# A minibinder against a Pseudomonas methyl-accepting chemotaxis protein

The target was a methyl-accepting chemotaxis protein from an unclassified Pseudomonas, possibly a single domain of it.

Target sequence: MESADQASTSLDAINEGVEQIVGMNTQIASAAVQQHAVSEDINRNVTGIRNSSIALMEGIEDNAVTAQELSLLAGEMRTVVSRFKL

Starting binder sequence: LERAERRNDRAREINDENNRQNDEVSDLIGELLRKIEAVEASGSASDDELEEIAEGAEEVRRSTAETIRLSNEARSLLDEVFPELQ

The predicted pose of the binder on its target:
């Protein structure tokens, strides 16, 4: 009888330990899912910044070219004015 | 990552301002062209008319120089974005 009681107590302790391990593993799996979601969000943000920067570079260059062309046209207008003032 | 985002945001602000400045300059050029056409059609111009055209052309030159300066600043910001995305 006492060997059977000792075995029962040990099995209960082992079962409680297993339940705790299962709970910890569930928490670890949940944390891994959360970290993956954060990583995918970061990747999406990096791609968005890259694509936006490429588009902005083109727009900024176009604006600079346009400004240079408008400046040259203003110079021609001043030349026309000079011919009339003289 | 955060630095890249700030630089991209600043470059976008500059691009928006440059677009607005180019639109204003285009409107001013349209006005100046109409004044020049009127002077050419009449074959004469008062000193006041010539001065208005000259002042407008100077404003175009001033504004386009600022647009080019801002474009260079924005390019420098974007040149720093891609290394920070690594």
């Amino acid at each position: 009888m006492e060997s059977a009681d000792q075995a029962s107590t040990s099995l209960d302790a082992i079962n409680e330990g297993v339940e705790q391990i299962v709970g910890m593993n569930t928490q670890i799996a949940s944390a891994a899912v959360q970290q993956h979601a954060v990583s995918e969000d970061i990747n999406r943000n990096v791609t968005g910044i890259r694509n936006s920067s490429i588009a902005l570079m083109e727009g900024i260059e176009d604006n600079a070219v346009t400004a240079q062309e408008l400046s040259l046209l203003a110079g021609e207008m001043r030349t026309v004015v000079s011919r009339f003032k003289l | 990552l955060e630095r890249a985002e700030r630089r991209n945001d600043r470059a976008r602000e500059i691009n928006d301002e440059n677009n607005r400045q180019n639109d204003e300059v285009s409107d001013l050029i349209g006005e100046l062209l109409r004044k020049i056409e009127a002077v050419e059609a009449s074959g004469s111009a008062s000193d006041d008319e010539l001065e208005e055209i000259a002042e407008g052309a100077e404003e175009v030159r001033r504004s386009t120089a600022e647009t080019i300066r801002l474009s260079n600043e924005a390019r420098s910001l974007l040149d720093e974005v891609f290394p920070e995305l690594q």

All structures and effects on binding described here were computed, and none was tested by experiment.

## The binder helices along target Ile49 to Val81

Step 1 combined Asn8Trp in the binder's first helix with Arg75Tyr in its second. Asn8 had rested against target Ile49 and hydrogen-bonded to target Ser52 and Ser53, while Arg75 had touched target Met57 and formed a salt bridge with target Glu61. The predicted effect was strongly negative, and the starting design remained the parent. The variant could not be placed reliably on the target. Large rings may have crowded these sites while removing polar bonds, but neither edit could be blamed alone.

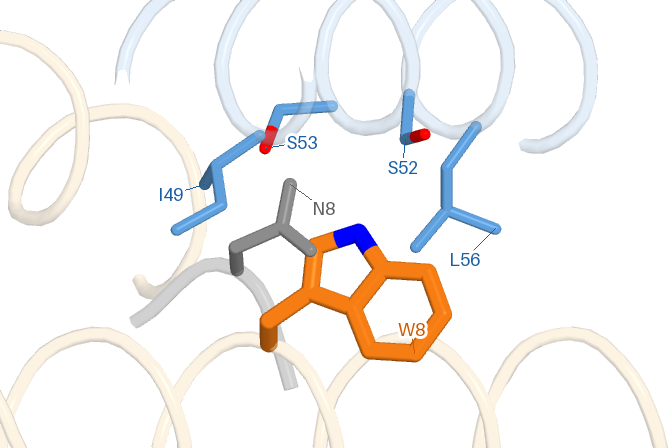
Asn8Trp beside target Ile49, Ser52, Ser53 and Leu56, with the old side chain gray, the new one orange and target residues blue. Dashes in these pictures mark polar contacts in a single prediction; the description keeps to bonds found in a majority of the models.

Step 2 made the edit Ala57Leu in helix 2, where the alanine had lain against target Ala74 and Arg78. Computed binding went up sharply, and this variant became the parent. Leucine kept both neighbors, reached target Met77 and added a backbone hydrogen bond with target Arg78. Its longer side chain probably filled hydrophobic space that a methyl group had left open.

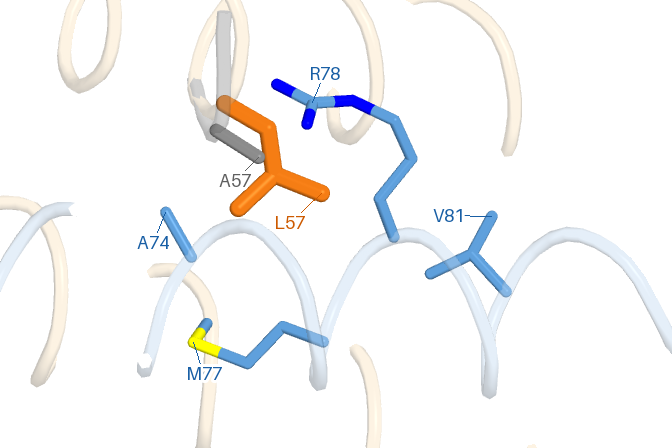
Ala57Leu among target Ala74, Met77, Arg78 and Val81.

Step 3 tried Asp16Arg, at a helix 1 position with no steady target contact. The edit was predicted to be harmless but brought no gain, so the parent stayed. Arginine found no lasting partner either, which likely explained why reversing the charge mattered so little. Binder Asn15 lost its hydrogen bond to the backbone of target Ile60 at no evident cost.

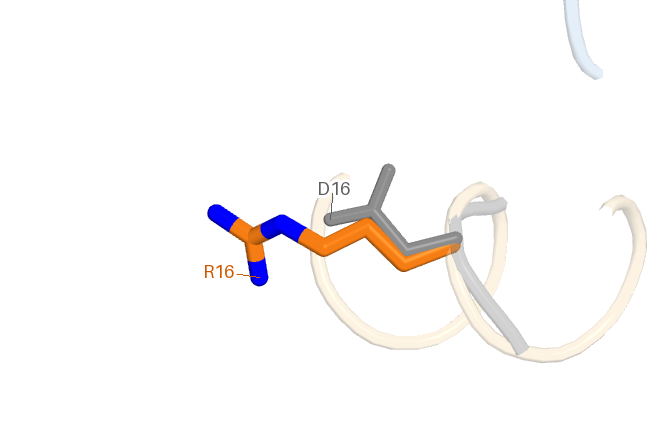
Asp16Arg, with no target residue near enough to be drawn.

Step 4 paired Ile53His with Leu57Phe in helix 2. Ile53 had touched target Val81, and Leu57 had covered target Ala74, Met77 and Arg78. Computed binding fell steeply, and both edits were dropped. Histidine still met target Val81, while phenylalanine left target Ala74 and lay against Met77, Arg78 and Val81. A polar ring may have been a poor partner for valine, or the rigid phenyl ring may have fitted less well than leucine.

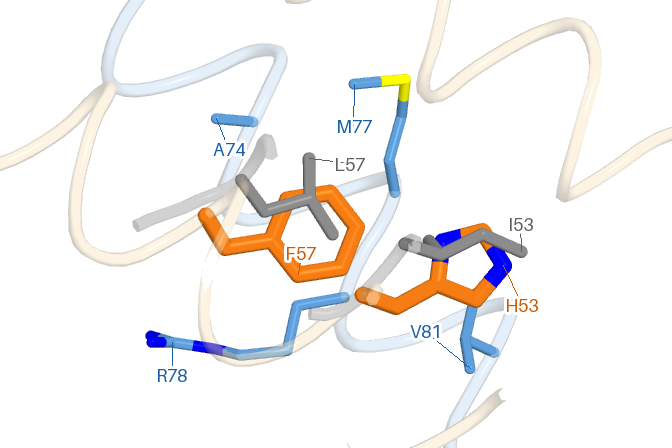
Leu57Phe and Ile53His facing target Ala74, Met77, Arg78 and Val81.

## The start of helix 1

Step 5 introduced Asn8His, replacing an asparagine that had hydrogen-bonded to target Ser52 and Ser53. The predicted effect was neutral, and the parent was kept. Histidine preserved both bonds and leaned on target Ile49 and Ser52, though contacts elsewhere lapsed. Like an amide, its ring can donate and accept hydrogen bonds, which probably made it a fair substitute.

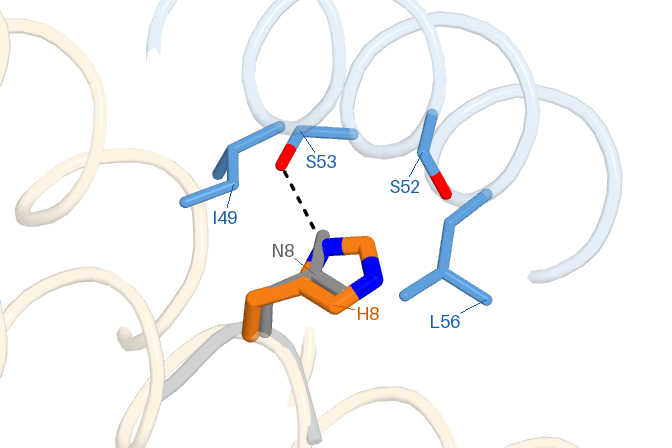
Asn8His near target Ile49, Ser52, Ser53 and Leu56.

In step 6, Arg12Phe replaced a side chain that had bonded to target Ser52 and lain along target Leu56. The edit was predicted to be harmful and was discarded. Phenylalanine kept only the leucine contact, and binder Asn15 lost backbone-mediated hydrogen bonds with target Ile60 and Asn63. The stiff ring may have disturbed how the next helical turn sat on the target.

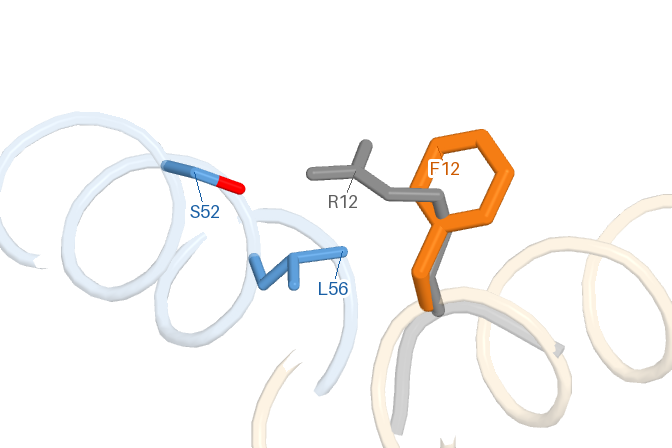
Arg12Phe next to target Ser52 and Leu56.

Step 7 brought together Leu1Ser, Glu5Gln, Asn8His and Asn19Thr. Leu1 and Glu5 had touched target Ile49, Asn8 had bonded to target Ser52 and Ser53, and Asn19 to target Asn63. Computed binding went up, and all four edits entered the parent. Ser1 and Gln5 only grazed target Ile49, while His8 rested against target Ser52, Ser53 and Leu56. Thr19 kept the bond to target Asn63 and binder Asn22 regained one, while binder Arg12 lost its bond to target Ser52. The helix may have settled more favorably as a whole, but no single edit could take the credit.

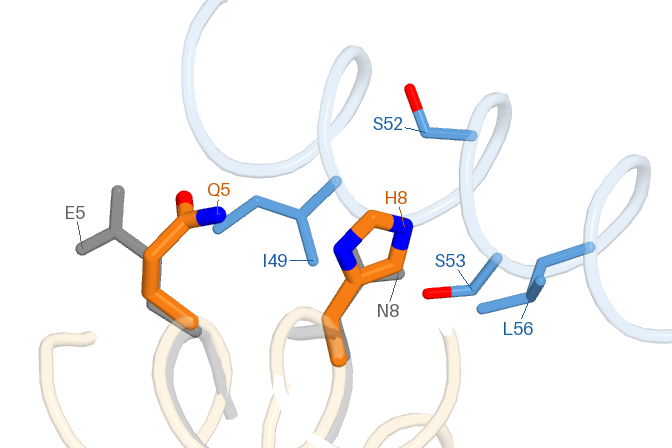
Asn8His and Glu5Gln alongside target Ile49, Ser52, Ser53 and Leu56.

## The surfaces around target Leu56 and Leu70

Step 8 made Ser26Val and Ile29Leu farther along helix 1. Ser26 had scarcely reached target Leu70, whereas Ile29 had met target Leu70, Leu73 and Met77. Computed binding held level, and the pair was not retained. Valine made fuller contact with target Leu70, and leucine exchanged target Leu73 for Ala74. The pair seemed to rearrange hydrophobic packing without improving it overall.

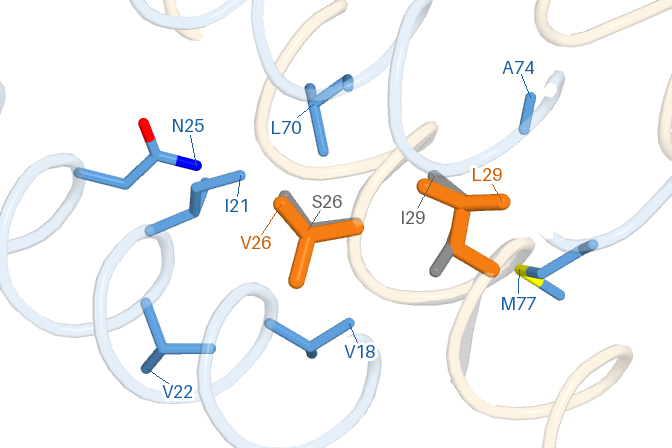
Ile29Leu and Ser26Val near target Val18, Ile21, Val22, Leu70, Ala74 and Met77, with the old binder laid onto the new pose.

Step 9 combined Ala11Phe in helix 1 with Leu57Met, Ser71Ile and Leu78Ile in helix 2. Binder Ala11 had brushed target Leu56, and binder Ser71 had brushed target Ile60 and Ala64. Leu57 had covered target Ala74, Met77 and Arg78, and Leu78 had met target Leu56, Met57 and Ile60. The set was predicted to be very harmful and was rejected. No dependable arrangement of the complex emerged, so there were no new contacts to interpret. Enlarging two small residues facing the target may have held the helices away from it.

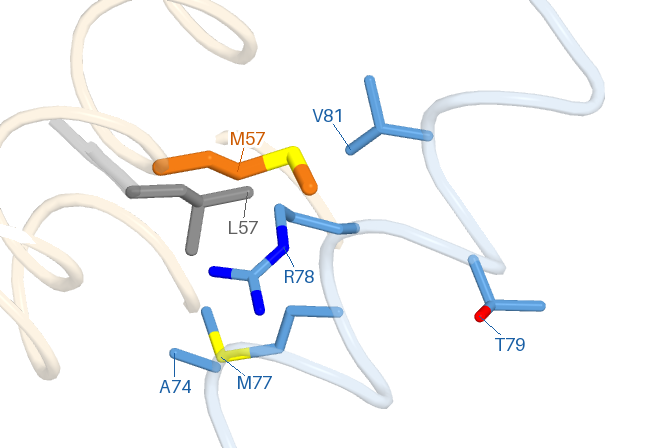
Leu57Met near target Ala74, Met77, Arg78 and Val81, with the variant laid onto the parent's pose.

Step 10 tested Arg12Ser, where the arginine now touched only target Leu56. The predicted effect was negligible, and the parent stood. Serine kept that contact, and binder His8 gained a hydrogen bond to target Ser52. A long, charged side chain appeared dispensable here, suggesting that phenylalanine's earlier cost came from its bulk or shape, although the parent had since changed.

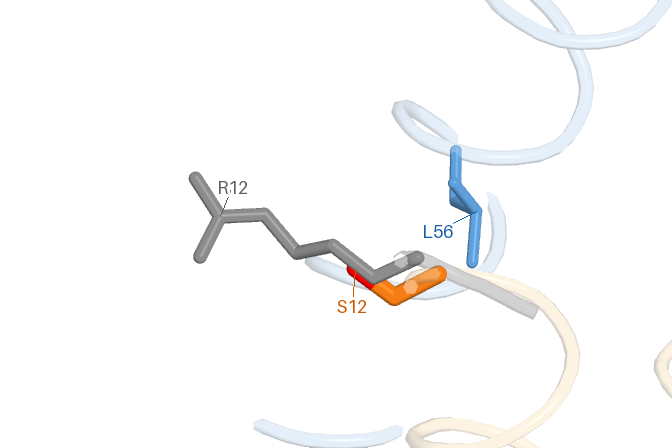
Arg12Ser beside target Leu56.

Step 11 joined Ser26Val to Asp79Leu, near the end of helix 2. Ser26 had been in marginal contact with target Leu70, as had Asp79 with target Met57. The predicted effect was positive, and both edits were carried forward. Each new side chain settled against that same neighbor, and binder Arg12 gained a hydrogen bond to target Ser39. Covering nonpolar target residues with nonpolar side chains probably helped, since burying a polar group costs it favorable contacts with water. The level result of step 8 hinted that Asp79Leu mattered more, but neither edit was tested alone.

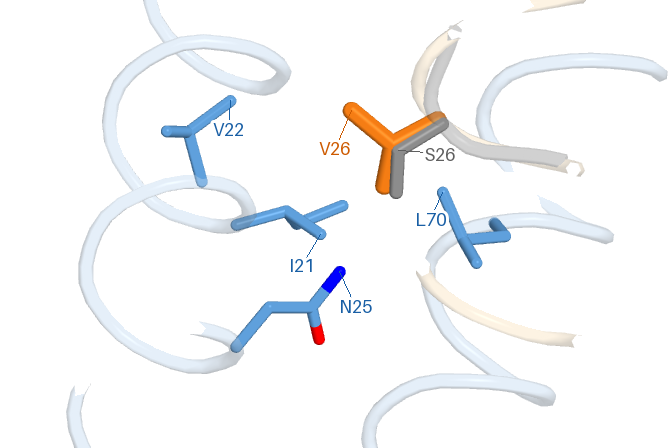
Ser26Val among target Ile21, Val22, Asn25 and Leu70, with the old binder laid onto the new pose.

Step 12 applied Ala4Pro, Gln5Glu, His8Leu and Leu57Ala. Ala4 and Gln5 had touched target Ile49, His8 had met target Ile49, Ser52 and Leu56, and Leu57 had spanned target Ala74, Met77 and Arg78. Computed binding went far down, leaving the parent in place. Pro4 and Glu5 had no steady contact, Leu8 only skimmed the surface, and Ala57 retained just target Arg78. Proline, which lacks a backbone amide hydrogen, may have unsettled the start of helix 1, while alanine undid the favorable edit of step 2. Their shares of the loss could not be separated from those of the other edits.

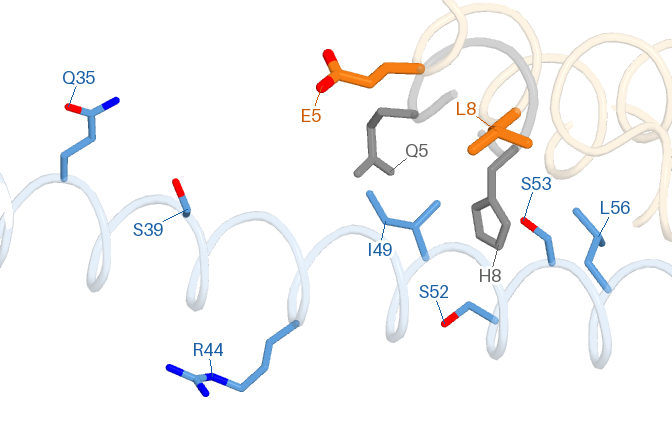
His8Leu and Gln5Glu with nearby target residues, including Ile49, Ser52, Ser53 and Leu56.

## Helix 1 and its flanks

Step 13 paired Arg12Ser with Asp16Arg. In this parent, Arg12 had touched target Gln35 and Leu56 and bonded to target Ser39, while Asp16 had bonded to target His36. The pair was predicted to be harmless, with no advantage, and was set aside. Ser12 kept only target Leu56, whereas Arg16 both bonded to and lay against target His36. These polar contacts seemed exchangeable, perhaps because water competed for them.

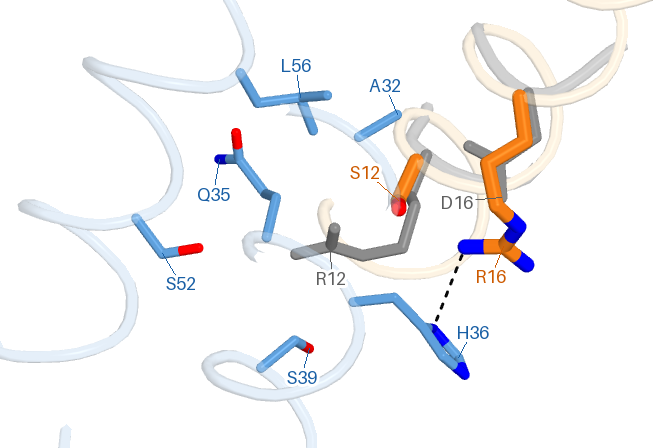
Arg12Ser and Asp16Arg near target Gln35, His36, Ser39 and Leu56.

Step 14 tried Asp23Ala with Ile29Leu. Asp23 had hydrogen-bonded to target Asn25, and Ile29 had sat against target Leu70 and Met77. Computed binding was essentially unchanged, and neither edit was kept. Alanine gave up the hydrogen bond, while leucine held both neighbors and added target Ala74. Either both changes mattered little, or extra packing offset the lost bond.

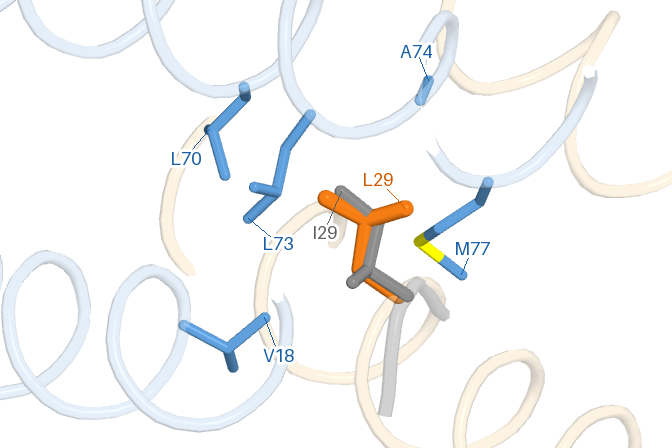
Ile29Leu among target Val18, Leu70, Leu73, Ala74 and Met77.

In step 15 the edits were Ala11Ile and Glu37Leu. Binder Ala11 had lightly touched target Leu56, and Glu37 had bonded to target Asn15. The predicted effect was negative, so the parent remained. Isoleucine pressed against target Leu56 and leucine against target Leu11, but binder Leu78 lost target Leu56, binder Asn22 lost target Leu70, and binder Asn15 lost its backbone bond to target Asn63. New hydrophobic contacts had apparently displaced established ones, though either edit could have been responsible.

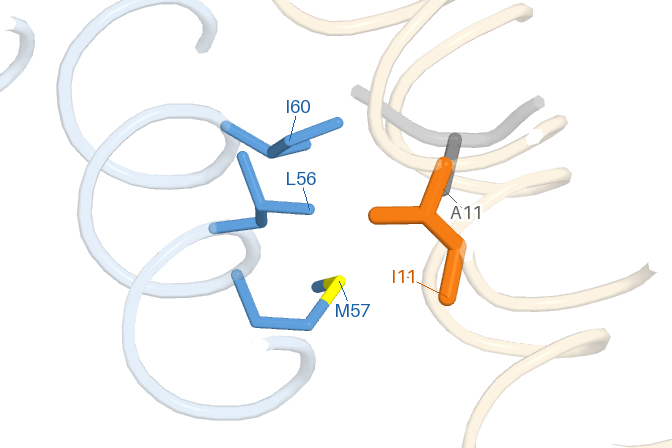
Ala11Ile facing target Leu56, Met57 and Ile60.

Step 16 repeated Asp16Arg alone, now that the aspartate bonded to target His36. Computed binding hardly moved, and the parent kept its aspartate. Arginine bonded to the same histidine. That ring can act as donor or acceptor, which may explain why either charge was tolerated.

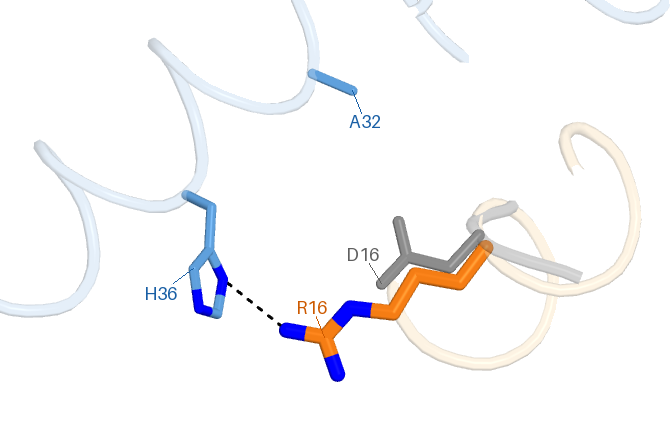
Asp16Arg beside target Ala32 and His36.

## Helix 2 and the binder's tail

Step 17 combined Leu32Tyr in helix 1, Leu57Ile and Thr64Ile in helix 2, and Glu84Arg in the tail. Leu32 had grazed target Met77, and Leu57 had covered target Ala74, Met77 and Arg78. Thr64 had met target Ala67 and Leu70, and Glu84 had formed a salt bridge with target Arg50. Together the edits were predicted to be severely harmful, and none was adopted. Tyr32 stayed marginal, Ile57 lost target Ala74, Ile64 added target Ser71, and Arg84 had no steady partner. Repulsion from target Arg50 and isoleucine's branching near the backbone at position 57 were plausible causes, neither of them isolated.

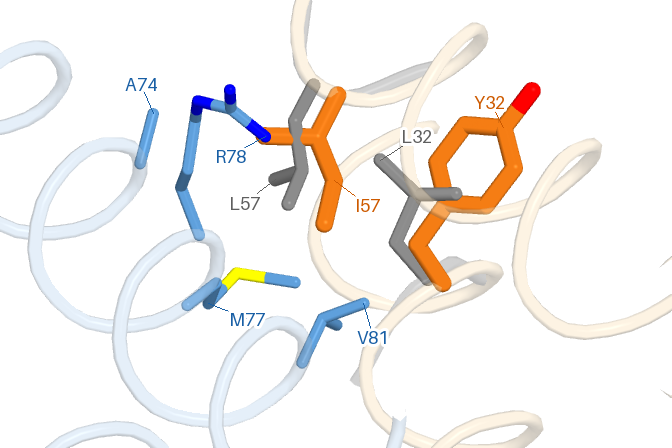
Leu57Ile and Leu32Tyr around target Ala74, Met77, Arg78 and Val81.

Step 18 made Arg61Asp in helix 2, where the arginine had only just reached target Arg78. The predicted effect was neutral, and the edit was not taken up. Aspartate formed a salt bridge with target Arg78, while binder Thr64 lost target Leu70 and binder Phe82 lost target Val46. The attraction may have been offset by that lost packing or by the cost of stripping water from the charges.

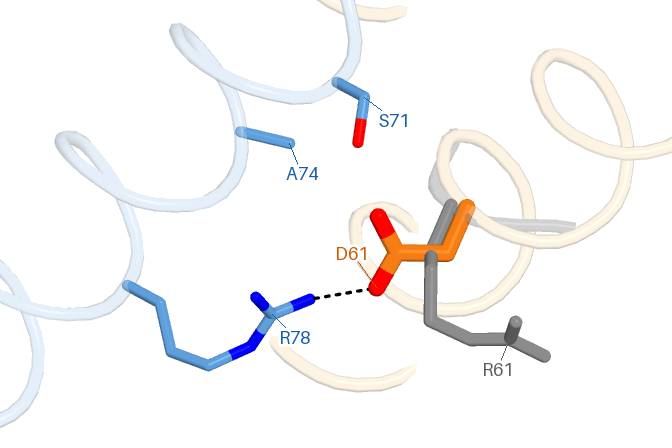
Arg61Asp near target Ser71, Ala74 and Arg78.

## The whole interface

The best design was the parent established in step 11, carrying Leu1Ser, Glu5Gln, Asn8His, Asn19Thr, Ser26Val, Ala57Leu and Asp79Leu. Its computed binding was far above that of the starting design, and its interface was modeled with confidence.

Final binder sequence: SERAQRRHDRAREINDENTRQNDEVVDLIGELLRKIEAVEASGSASDDELEEIAEGLEEVRRSTAETIRLSNEARSLLLEVFPELQ

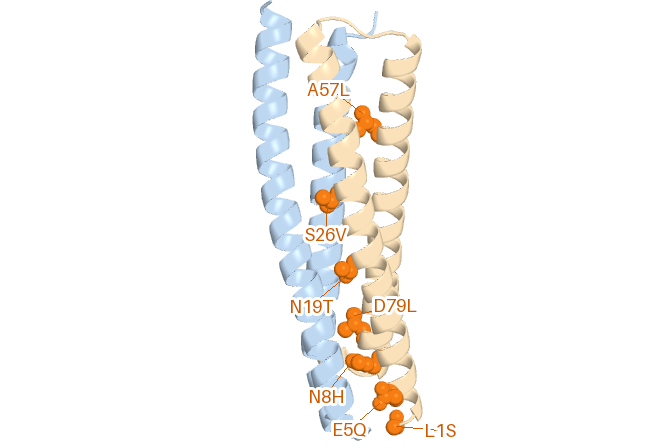
The final complex, with the target pale blue, the binder pale orange and side chains that differ from the start as orange spheres.

The predictions favored medium-sized aliphatic side chains along the target's hydrophobic stripe, from Ile49 through Leu56, Met57, Leu70 and Met77 to Phe84. The clearest preference was for leucine at binder position 57, against target Ala74, Met77 and Arg78. It far surpassed alanine, while phenylalanine, methionine and isoleucine appeared there only in unfavorable combinations. Binder Val26 and Leu79 were favored as a pair, Ile53 and Leu78 supplied further packing, and position 29 accepted isoleucine or leucine.

Between the hydrophobic patches, the favored designs kept compact polar residues: histidine or asparagine at binder position 8 beside target Ser52, and binder Asn15, Thr19 and Asn22 around target Asn63. They also retained salt bridges from binder Arg75 to target Glu61 and from binder Glu84 to target Arg50, though neither was tested separately. Binder positions 16 and 61 tolerated either charge, and position 12 accepted arginine or serine.

The predictions disfavored phenylalanine at binder position 12. On the weaker evidence of combined edits, they also argued against tryptophan at 8, bulky residues at 11, proline at 4, histidine at 53 and a positive charge at 84.